How does a small antibody domain hold a surface that is greasy in one place and charged in the next? That is the problem posed here by the DUF6922 domain-containing protein from Flavobacteriales, and the binder facing it is a nanobody. Binding effects are judged purely in silico, by a model's own assessment of the interface; the structures are computed too, and nothing here is measured.

The target, possibly one domain of a longer protein: MDFEKAYKTIIVRIIEHRKQDEIDKIVHFYGHEKVIKTIRDEIYFLPNYAIDRAIRFFPELKKEEMYCYLNRKDNPYHWI
The starting nanobody, our first template: EVQLVESGGGLVQAGGSLRLSCVASGITISNKRLAWYRQPPGNERDWVATIVGNNIFYADSVKGRFTVSRDNAKNTLYLQMNSLEPEDTATYYCWDSYNHIWGQGTLVTVSS

Here is the predicted structure of the unmutated complex.
């Protein structure tokens, strides 16, 4: 699997770690908009601490717009 | 200790230009991820541009009209805004990703 096909896994892993320079490297490599679109629209699961961390790294992200947040089982509207 | 201070905003007619400055203190900006955001009146804060190392990324709405630059000797980030449109009216903020610090903002008003 090459980097362009594994980008979701790489971005999830780096967000779950607490290393600012790794965040900067994924932005440098993939570009700002691709990283944002991946986090917001394509990642269907992040734990609560990782959602909060993503918002700290990318303040334009809104929890209520993130696919991973809307898809959680503890969201009362997840199954409607 | 860590502060970002934006300046250079003002009133400008459509088609005009402005250069915004963001002076950093308490950090060295030379290799840091820094960004410009803007908040139009009555709206949420939108991403404008990001600089990380020597790579610069722009929102589609400003691409080709706005240019980010960094002066390491002055510890200052710039936003050159050309071909301004009324839709560019907003308070512009500099943001530091390492310390999660915003500046106080500088207002840009573009009249038609």
């Amino acid at each position: 699997m090459d980097f362009e096909k594994a980008y979701k896994t790489i971005i999830v892993r780096i967000i779950e770690h607490r290393k600012q320079d790794e965040i900067d490297k994924i932005v440098h490599f993939y570009g700002h908009e691709k990283v944002i679109k991946t986090i917001r629209d394509e990642i269907y699961f992040l734990p609560n601490y990782a959602i909060d961390r993503a918002i700290r790294f990318f303040p334009e992200l809104k929890k209520e717009e993130m696919y991973c947040y809307l898809n959680r089982k503890d969201n009362p509207y997840h199954w409607i | 200790e860590v502060q970002l201070v934006e300046s250079g905003g003002g009133l400008v007619q459509a088609g005009g230009s402005l250069r915004l400055s963001c002076v950093a203190s308490g950090i060295t900006i030379s290799n840091k991820r820094l960004a410009w955001y803007r908040q139009p009146p009555g709206n949420e804060r939108d991403w404008v541009a990001t600089i990380v190392g020597n790579n610069i990324f722009y929102a589609d709405s400003v691409k080709g009209r706005f240019t980010v630059s960094r002066d390491n000797a002055k510890n200052t980030l710039y936003l050159q805004m050309n071909s301004l449109e009324p839709e560019d009216t907003a308070t512009y903020y500099c943001w530091d990703s390492y310390n999660h610090i915003w500046g106080q903002g500088t207002l840009v008003t573009v009249s038609s």

Residues are numbered straight along each chain. On the target, Val27, Phe57, Phe58 and Pro59 offer hydrophobic surface, while Asp24, Glu33 and Glu60 carry negative charge, Arg56 and Lys62 positive charge, and Gln20, His28 and His32 polar groups. The nanobody meets them with its three CDR loops and part of its framework. Which of its side chains can change, and into what?

Does changing tyrosine 58 to asparagine and tyrosine 98 to serine improve complementarity at the interface with the target? In the template, Tyr58 in CDR2 only grazes the target's Glu33, and Tyr98 in CDR3 rests against Gln20. No, predicted binding is about unchanged, and the template stays. Asn58 still grazes Glu33, and Ser98 keeps only a slight touch on Gln20. Perhaps little is lost because these contacts are modest to begin with.

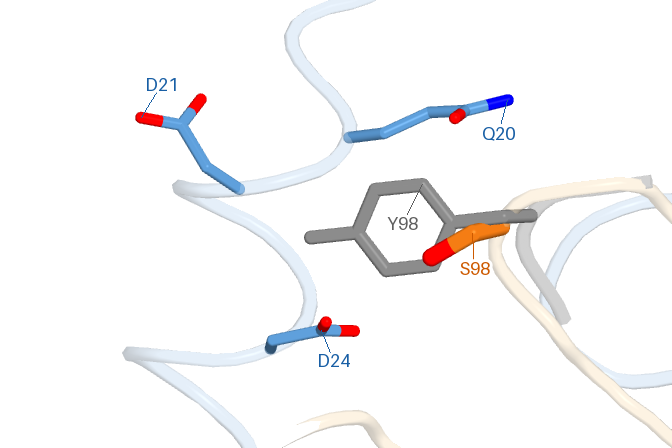
Tyrosine 98 to serine, with the old side chain in gray, the new one in orange and the target's Gln20, Asp21 and Asp24 in blue. Only one of the repeated predictions is pictured each time, with dashes for its possible hydrogen bonds; the text follows the consensus of the predictions, so the two can differ.

I would like to ask, if you don't mind, whether arginine 33 to isoleucine, asparagine 55 to aspartate and tyrosine 98 to asparagine together are bad news for binding. Arg33, in CDR1, forms a salt bridge with the target's Asp24, lies against Val27 and Phe58, and hydrogen-bonds to the backbone of Phe57. Asn55, in CDR2, hydrogen-bonds to His28, and Tyr98 covers Gln20. Yes, the prediction is very bad news, and the template stands. The model gives no reliable view of the new contacts. One likely cost is the charge pairing with Asp24, which isoleucine cannot make.

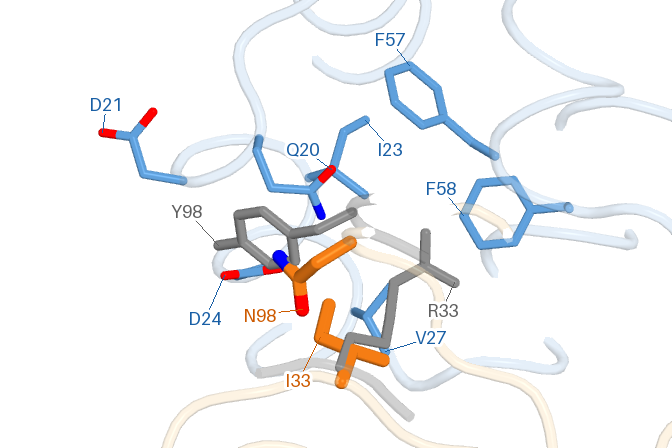
Arginine 33 to isoleucine and tyrosine 98 to asparagine, near the target's Asp24, Val27, Phe57 and Phe58.

State whether phenylalanine 57 to leucine with serine 97 to tyrosine is favourable or unfavourable for binding. Phe57, in CDR2, nestles among the target's Val27, His28, Gly31 and His32; Ser97, in CDR3, hydrogen-bonds to Gln20. Unfavourable, by a wide margin in the prediction, so the template is kept. The new contacts cannot be read with confidence. Leucine lacks the aromatic ring that sits beside two histidines, which may matter, though tyrosine 97 could equally be at fault.

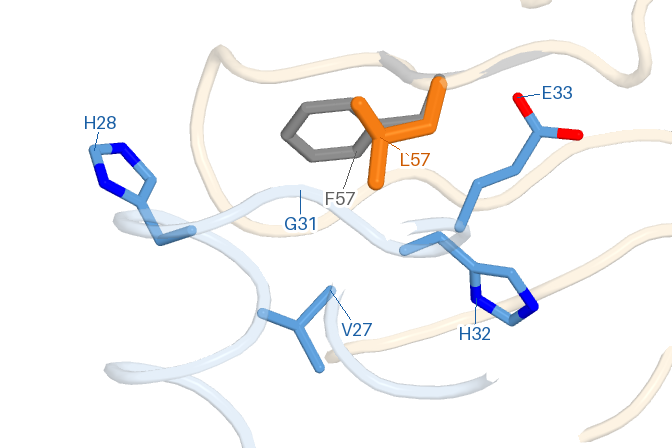
Phenylalanine 57 to leucine, laid onto the earlier design's pose, beside the target's Val27, His28, Gly31 and His32.

Does changing threonine 50 to tyrosine and tyrosine 58 to glutamate improve complementarity? Both lie in CDR2: Thr50 hydrogen-bonds to the target's His32, and Tyr58 skims Glu33. No, binding is predicted to worsen greatly, and we return to the template. The model does not settle on a trustworthy new interface. Glutamate 58 would bring negative charge towards Glu33, and tyrosine 50 is far bulkier than threonine; either could hurt.

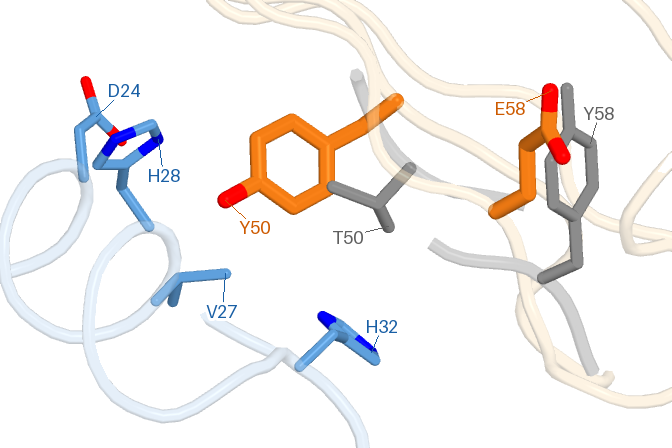
Threonine 50 to tyrosine and tyrosine 58 to glutamate, with the target's Asp24, Val27, His28 and His32.

Would valine 52 to alanine, together with tyrosine 98 to phenylalanine, be bad news for the binder? Val52, in CDR2, fits against the target's Asp24, Val27 and His28, while Tyr98 touches Gln20. Yes, very bad news by the model's reckoning; the template survives. No new contacts can be stated with assurance. Alanine is smaller, so it probably covers less of Val27, but the two changes are not separated.

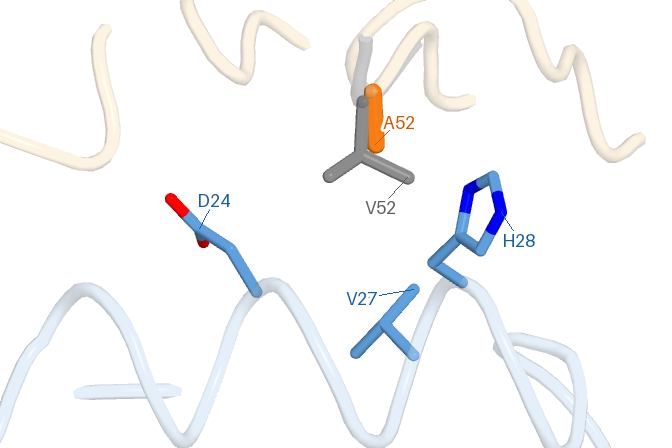
Valine 52 to alanine, facing the target's Asp24, Val27 and His28.

State whether phenylalanine 57 to tyrosine with tyrosine 98 to serine is favourable or unfavourable. Again Phe57 sits among Val27, His28, Gly31 and His32 of the target, and Tyr98 on Gln20. Unfavourable, the model predicts, and plainly so; the template holds. The new contacts remain uncertain. Serine 98 was tolerated in the first design, so suspicion leans towards tyrosine 57, whose added hydroxyl may suit this partly greasy spot poorly.

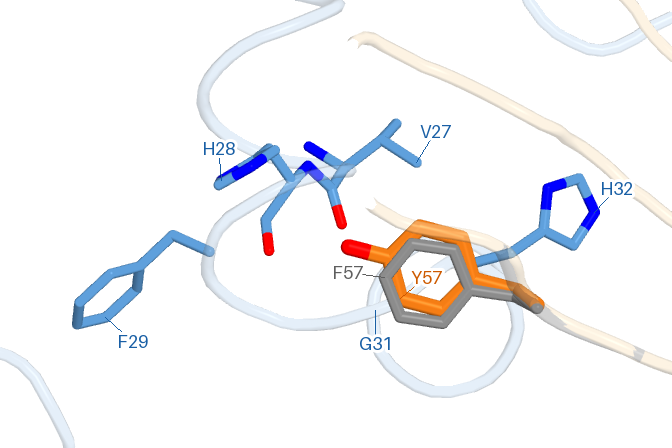
Phenylalanine 57 to tyrosine, laid onto the earlier design's pose, near the target's Val27, His28, Gly31 and His32.

Does the trio of phenylalanine 57 to leucine, tyrosine 58 to arginine and tyrosine 98 to histidine improve complementarity? The residues replaced are Phe57 in its patch around Val27 and His32, Tyr58 at the edge of the target's Glu33, and Tyr98 against Gln20. No, predicted binding is worse, and the template does not move. The model leaves the new contacts unresolved. Arginine 58 has the right charge for Glu33, yet that does not rescue the combination; losing the ring at 57 may be part of the reason.

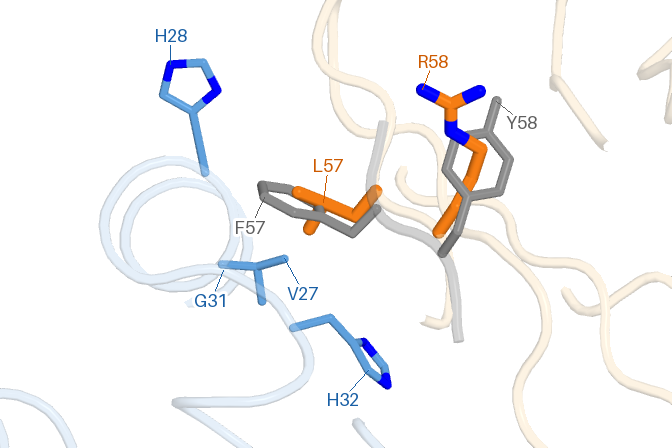
Phenylalanine 57 to leucine and tyrosine 58 to arginine, with the target's Val27, His28, Gly31 and His32.

May I ask whether threonine 50 to serine and tyrosine 98 to aspartate are bad news for binding? Thr50 hydrogen-bonds to the target's His32, and Tyr98 lies on Gln20. Yes, they are predicted to be very bad news, and the template remains. What the new side chains touch is unclear. Aspartate 98 would put negative charge near the target's Asp21 and Asp24, a plausible source of repulsion.

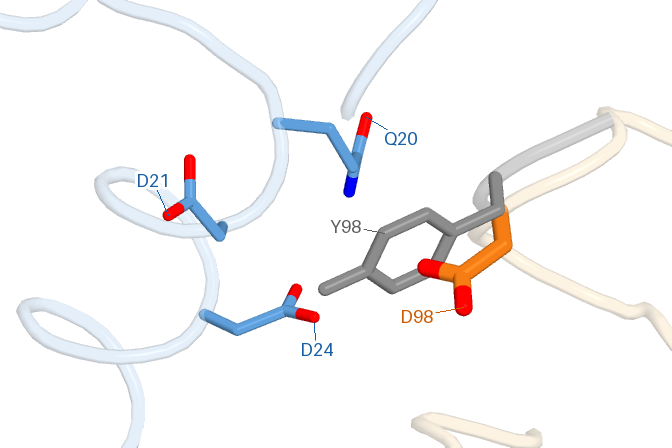
Tyrosine 98 to aspartate, near the target's Gln20, Asp21 and Asp24.

State whether arginine 33 to lysine with tyrosine 98 to valine is favourable or unfavourable. Arg33 pairs with the target's Asp24 and reaches the backbone of Phe57; Tyr98 leans on Gln20. Unfavourable, and strongly so in the prediction; the template carries on. The new contacts are not dependable. Lysine keeps the positive charge, so charge alone seems not to be enough here, unless valine 98 is to blame.

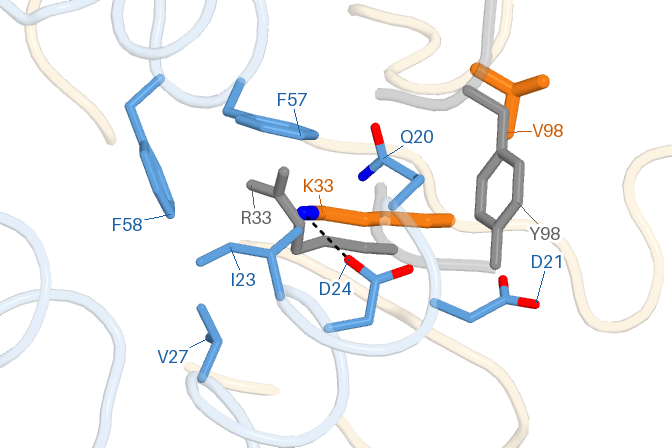
Arginine 33 to lysine and tyrosine 98 to valine, around the target's Gln20, Asp24, Val27 and Phe57.

Does changing arginine 33 to tyrosine and histidine 100 to glutamate improve complementarity? Arg33 holds Asp24 as before, and His100, in CDR3, hydrogen-bonds to the target's Arg56, including its backbone, and lies against Phe57. No, binding is predicted to be far worse, and the template is retained. No clear new interface emerges. Tyrosine 33 cannot form the salt bridge with Asp24, which may cost more than glutamate's opposite charge to Arg56 returns.

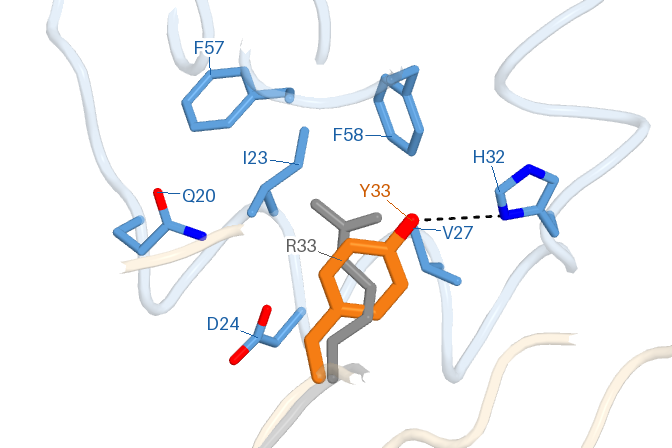
Arginine 33 to tyrosine, close to the target's Asp24, Val27, Phe57 and Phe58.

Are alanine 59 to arginine and tyrosine 98 to phenylalanine bad news for the binder? Ala59, in CDR2, hardly meets the target's Glu33, and Tyr98 sits on Gln20. Yes, they are bad news, the model expects, and the template stays put. This time the contacts are visible: Arg59 gains a salt bridge with Glu33, while Phe98 leaves Gln20 and only brushes Arg56. The gain evidently does not pay for the whole, and the contacts do not fully say why.

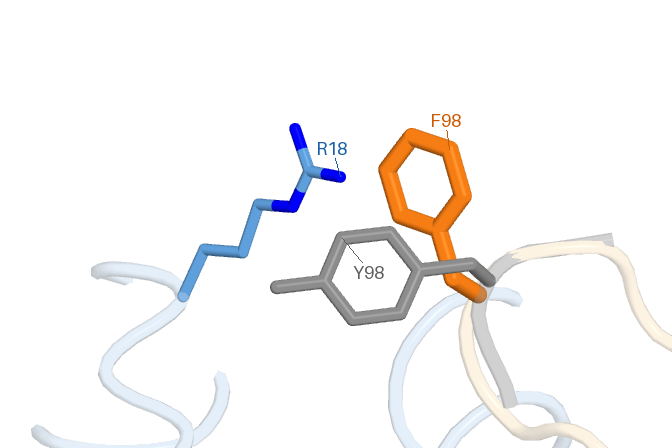
Tyrosine 98 to phenylalanine, with the old binder laid onto the new pose, near the target's Arg18.

State whether arginine 33 to leucine with tyrosine 98 to arginine is favourable or unfavourable. The template's Arg33 has its salt bridge with the target's Asp24, and Tyr98 has its contact with Gln20. Favourable: binding is predicted to improve, and this design becomes the new template. Leu33 lies against Asp24 and Val27, while Arg98 covers Gln20 and forms salt bridges with Asp21 and Asp24. Thr50 also now packs against His32. The positive charge has in effect moved from CDR1 to CDR3, where it meets two acids, a likely reason for the gain.

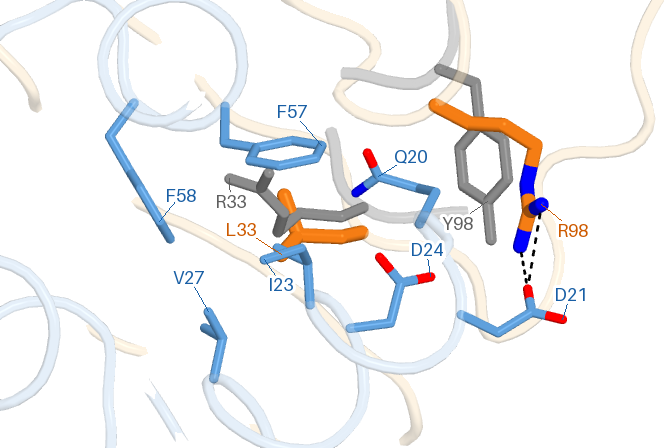
Arginine 33 to leucine and tyrosine 98 to arginine, with the target's Gln20, Asp21, Asp24 and Val27.

From this new template, does changing leucine 33 to valine, serine 97 to threonine and arginine 98 to tyrosine improve complementarity? Leu33 touches the target's Asp24 and Val27, Ser97 hydrogen-bonds to Gln20, and Arg98 pairs with Asp21 and Asp24. No, predicted binding worsens sharply, so the template with Leu33 and Arg98 is kept. The model is unsure of the new contacts. Tyrosine 98 gives up both salt bridges, and nothing at 33 replaces them, which probably contributes.

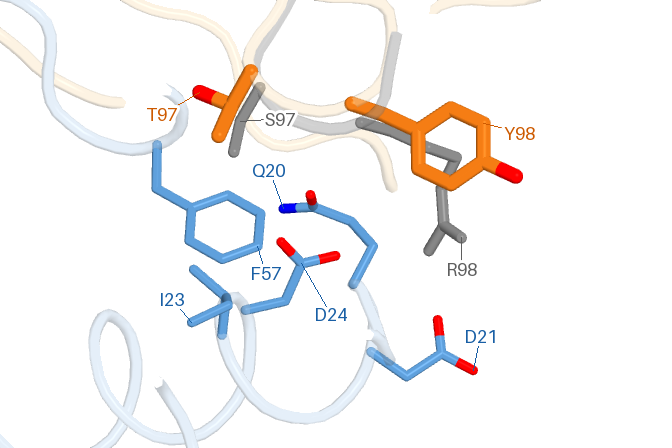
Arginine 98 to tyrosine and serine 97 to threonine, near the target's Gln20, Asp21, Asp24 and Phe57.

Now, is it bad news to change tryptophan 95 to tyrosine, serine 97 to asparagine and histidine 100 to glutamine, all in CDR3? Trp95 covers the target's Phe57 and Pro59, Ser97 hydrogen-bonds to Gln20, and His100 hydrogen-bonds to the backbone of Arg56. No, it's good news: binding is predicted to improve, and the template is updated. Tyr95 hydrogen-bonds to the backbone of Arg56 and keeps Pro59; Asn97 keeps Gln20 and adds the backbone of Phe57; Gln100 hydrogen-bonds to Arg56. The extra polar contacts probably help, but the three changes cannot be ranked.

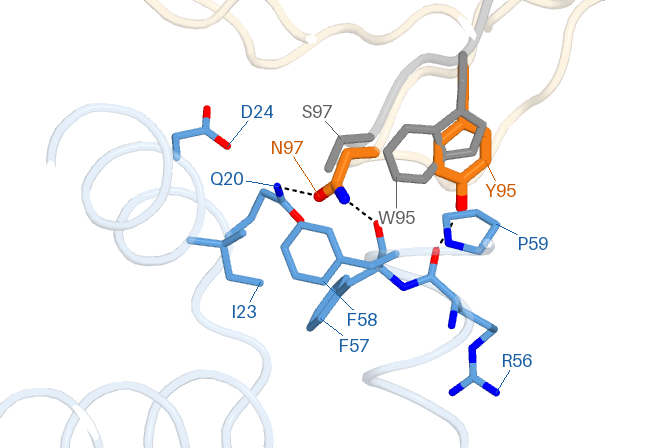
Tryptophan 95 to tyrosine and serine 97 to asparagine, beside the target's Gln20, Arg56, Phe57 and Pro59.

State whether asparagine 55 to glycine with arginine 98 to histidine is favourable or unfavourable. Asn55 hydrogen-bonds to the target's His28, and Arg98 holds its salt bridges with Asp21 and Asp24. Favourable, the model predicts, and the template changes again. Gly55 scarcely meets His28, but neighbouring Asn54 now hydrogen-bonds to it. His98 lies against Gln20, Asp24 and Phe57 and hydrogen-bonds to Asp24, while the backbone of Leu33 also hydrogen-bonds to Asp24. Some contacts are lost, including Asn97's hydrogen bond to Gln20. Histidine may suit this spot because it is both polar and aromatic.

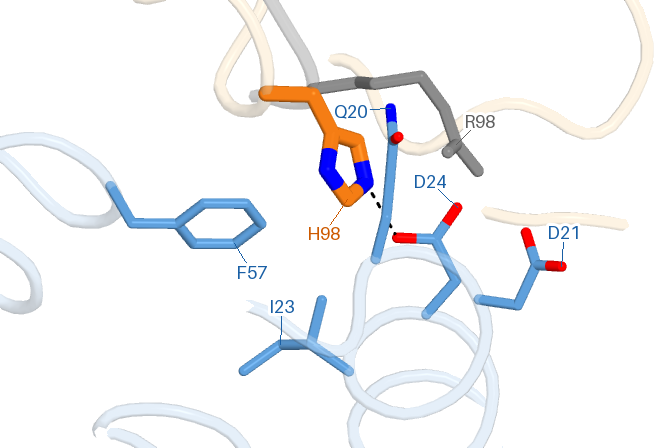
Arginine 98 to histidine, near the target's Gln20, Asp21, Asp24 and Phe57.

Does changing leucine 33 to aspartate and tyrosine 95 to glutamate improve complementarity? Leu33 lies on the target's Val27 and Phe57, its backbone bonded to Asp24; Tyr95 hydrogen-bonds to the backbone of Arg56 and rests on Pro59. No, binding is predicted to be far worse, and the template is unchanged. The new contacts are not reliably modelled. Aspartate 33 would set a negative charge near Asp24 and among hydrophobic neighbours, a likely penalty.

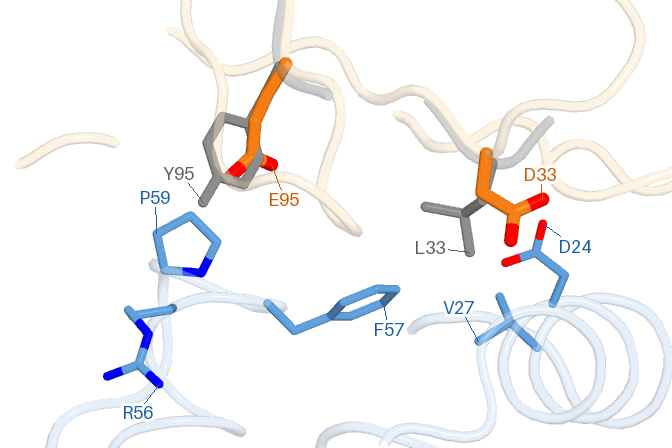
Leucine 33 to aspartate and tyrosine 95 to glutamate, laid onto the earlier design's pose, near the target's Asp24, Val27, Arg56 and Pro59.

Would leucine 33 to tryptophan, valine 52 to isoleucine and phenylalanine 57 to tyrosine be bad news? Leu33 touches the target's Val27 and Phe57, Val52 touches Asp24, Val27 and His28, and Phe57 now touches His28, Gly31 and His32. Yes, the prediction is very bad news, and the template is left as it was. The new arrangement is too uncertain to describe. Every replacement is larger than what it replaces, so crowding is a reasonable suspicion.

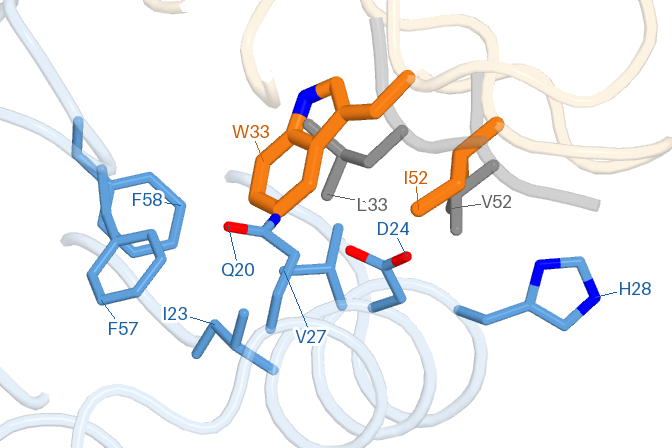
Leucine 33 to tryptophan and valine 52 to isoleucine, with the target's Asp24, Val27, His28 and Phe57.

So the best design is the one carrying Leu33, Gly55, Tyr95, Asn97, His98 and Gln100, predicted to bind far better than the starting nanobody: EVQLVESGGGLVQAGGSLRLSCVASGITISNKLLAWYRQPPGNERDWVATIVGNGIFYADSVKGRFTVSRDNAKNTLYLQMNSLEPEDTATYYCYDNHNQIWGQGTLVTVSS

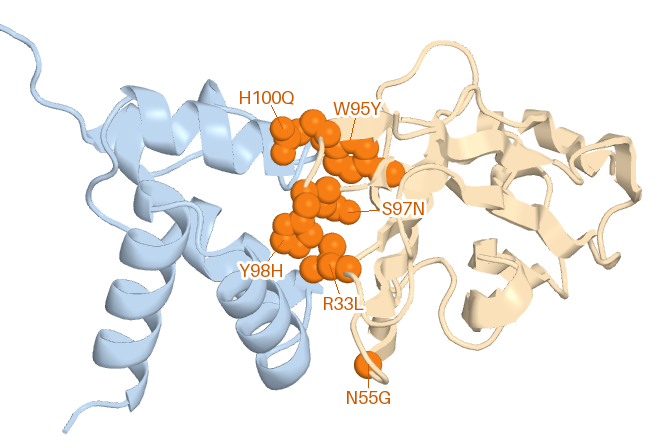
The whole final complex, target in pale blue and binder in pale orange, with the side chains that differ from the start as orange spheres.

What, then, does this target want from a binder? The predictions favor a partner for Asp24 from position 98, first arginine and then histidine, with leucine at 33 against Val27 and Phe57. They favor keeping valine at 52, phenylalanine at 57 and threonine at 50, since every design that changes one of these fares worse. In CDR3 they favor tyrosine 95, asparagine 97 and glutamine 100 as a set, meeting Arg56, Phe57 and Pro59. Glycine at 55 is accepted alongside histidine 98. The framework contacts of Tyr37, Glu44, Trp47 and Trp102 persist throughout, but are never tested.

What is best avoided? Acidic side chains at 33, 55, 58, 95, 98 or 100 appear only in designs predicted to be far worse, and bulk at 33 or 50 looks risky. Because changes always arrive together, these remain leanings, not proofs about any single residue.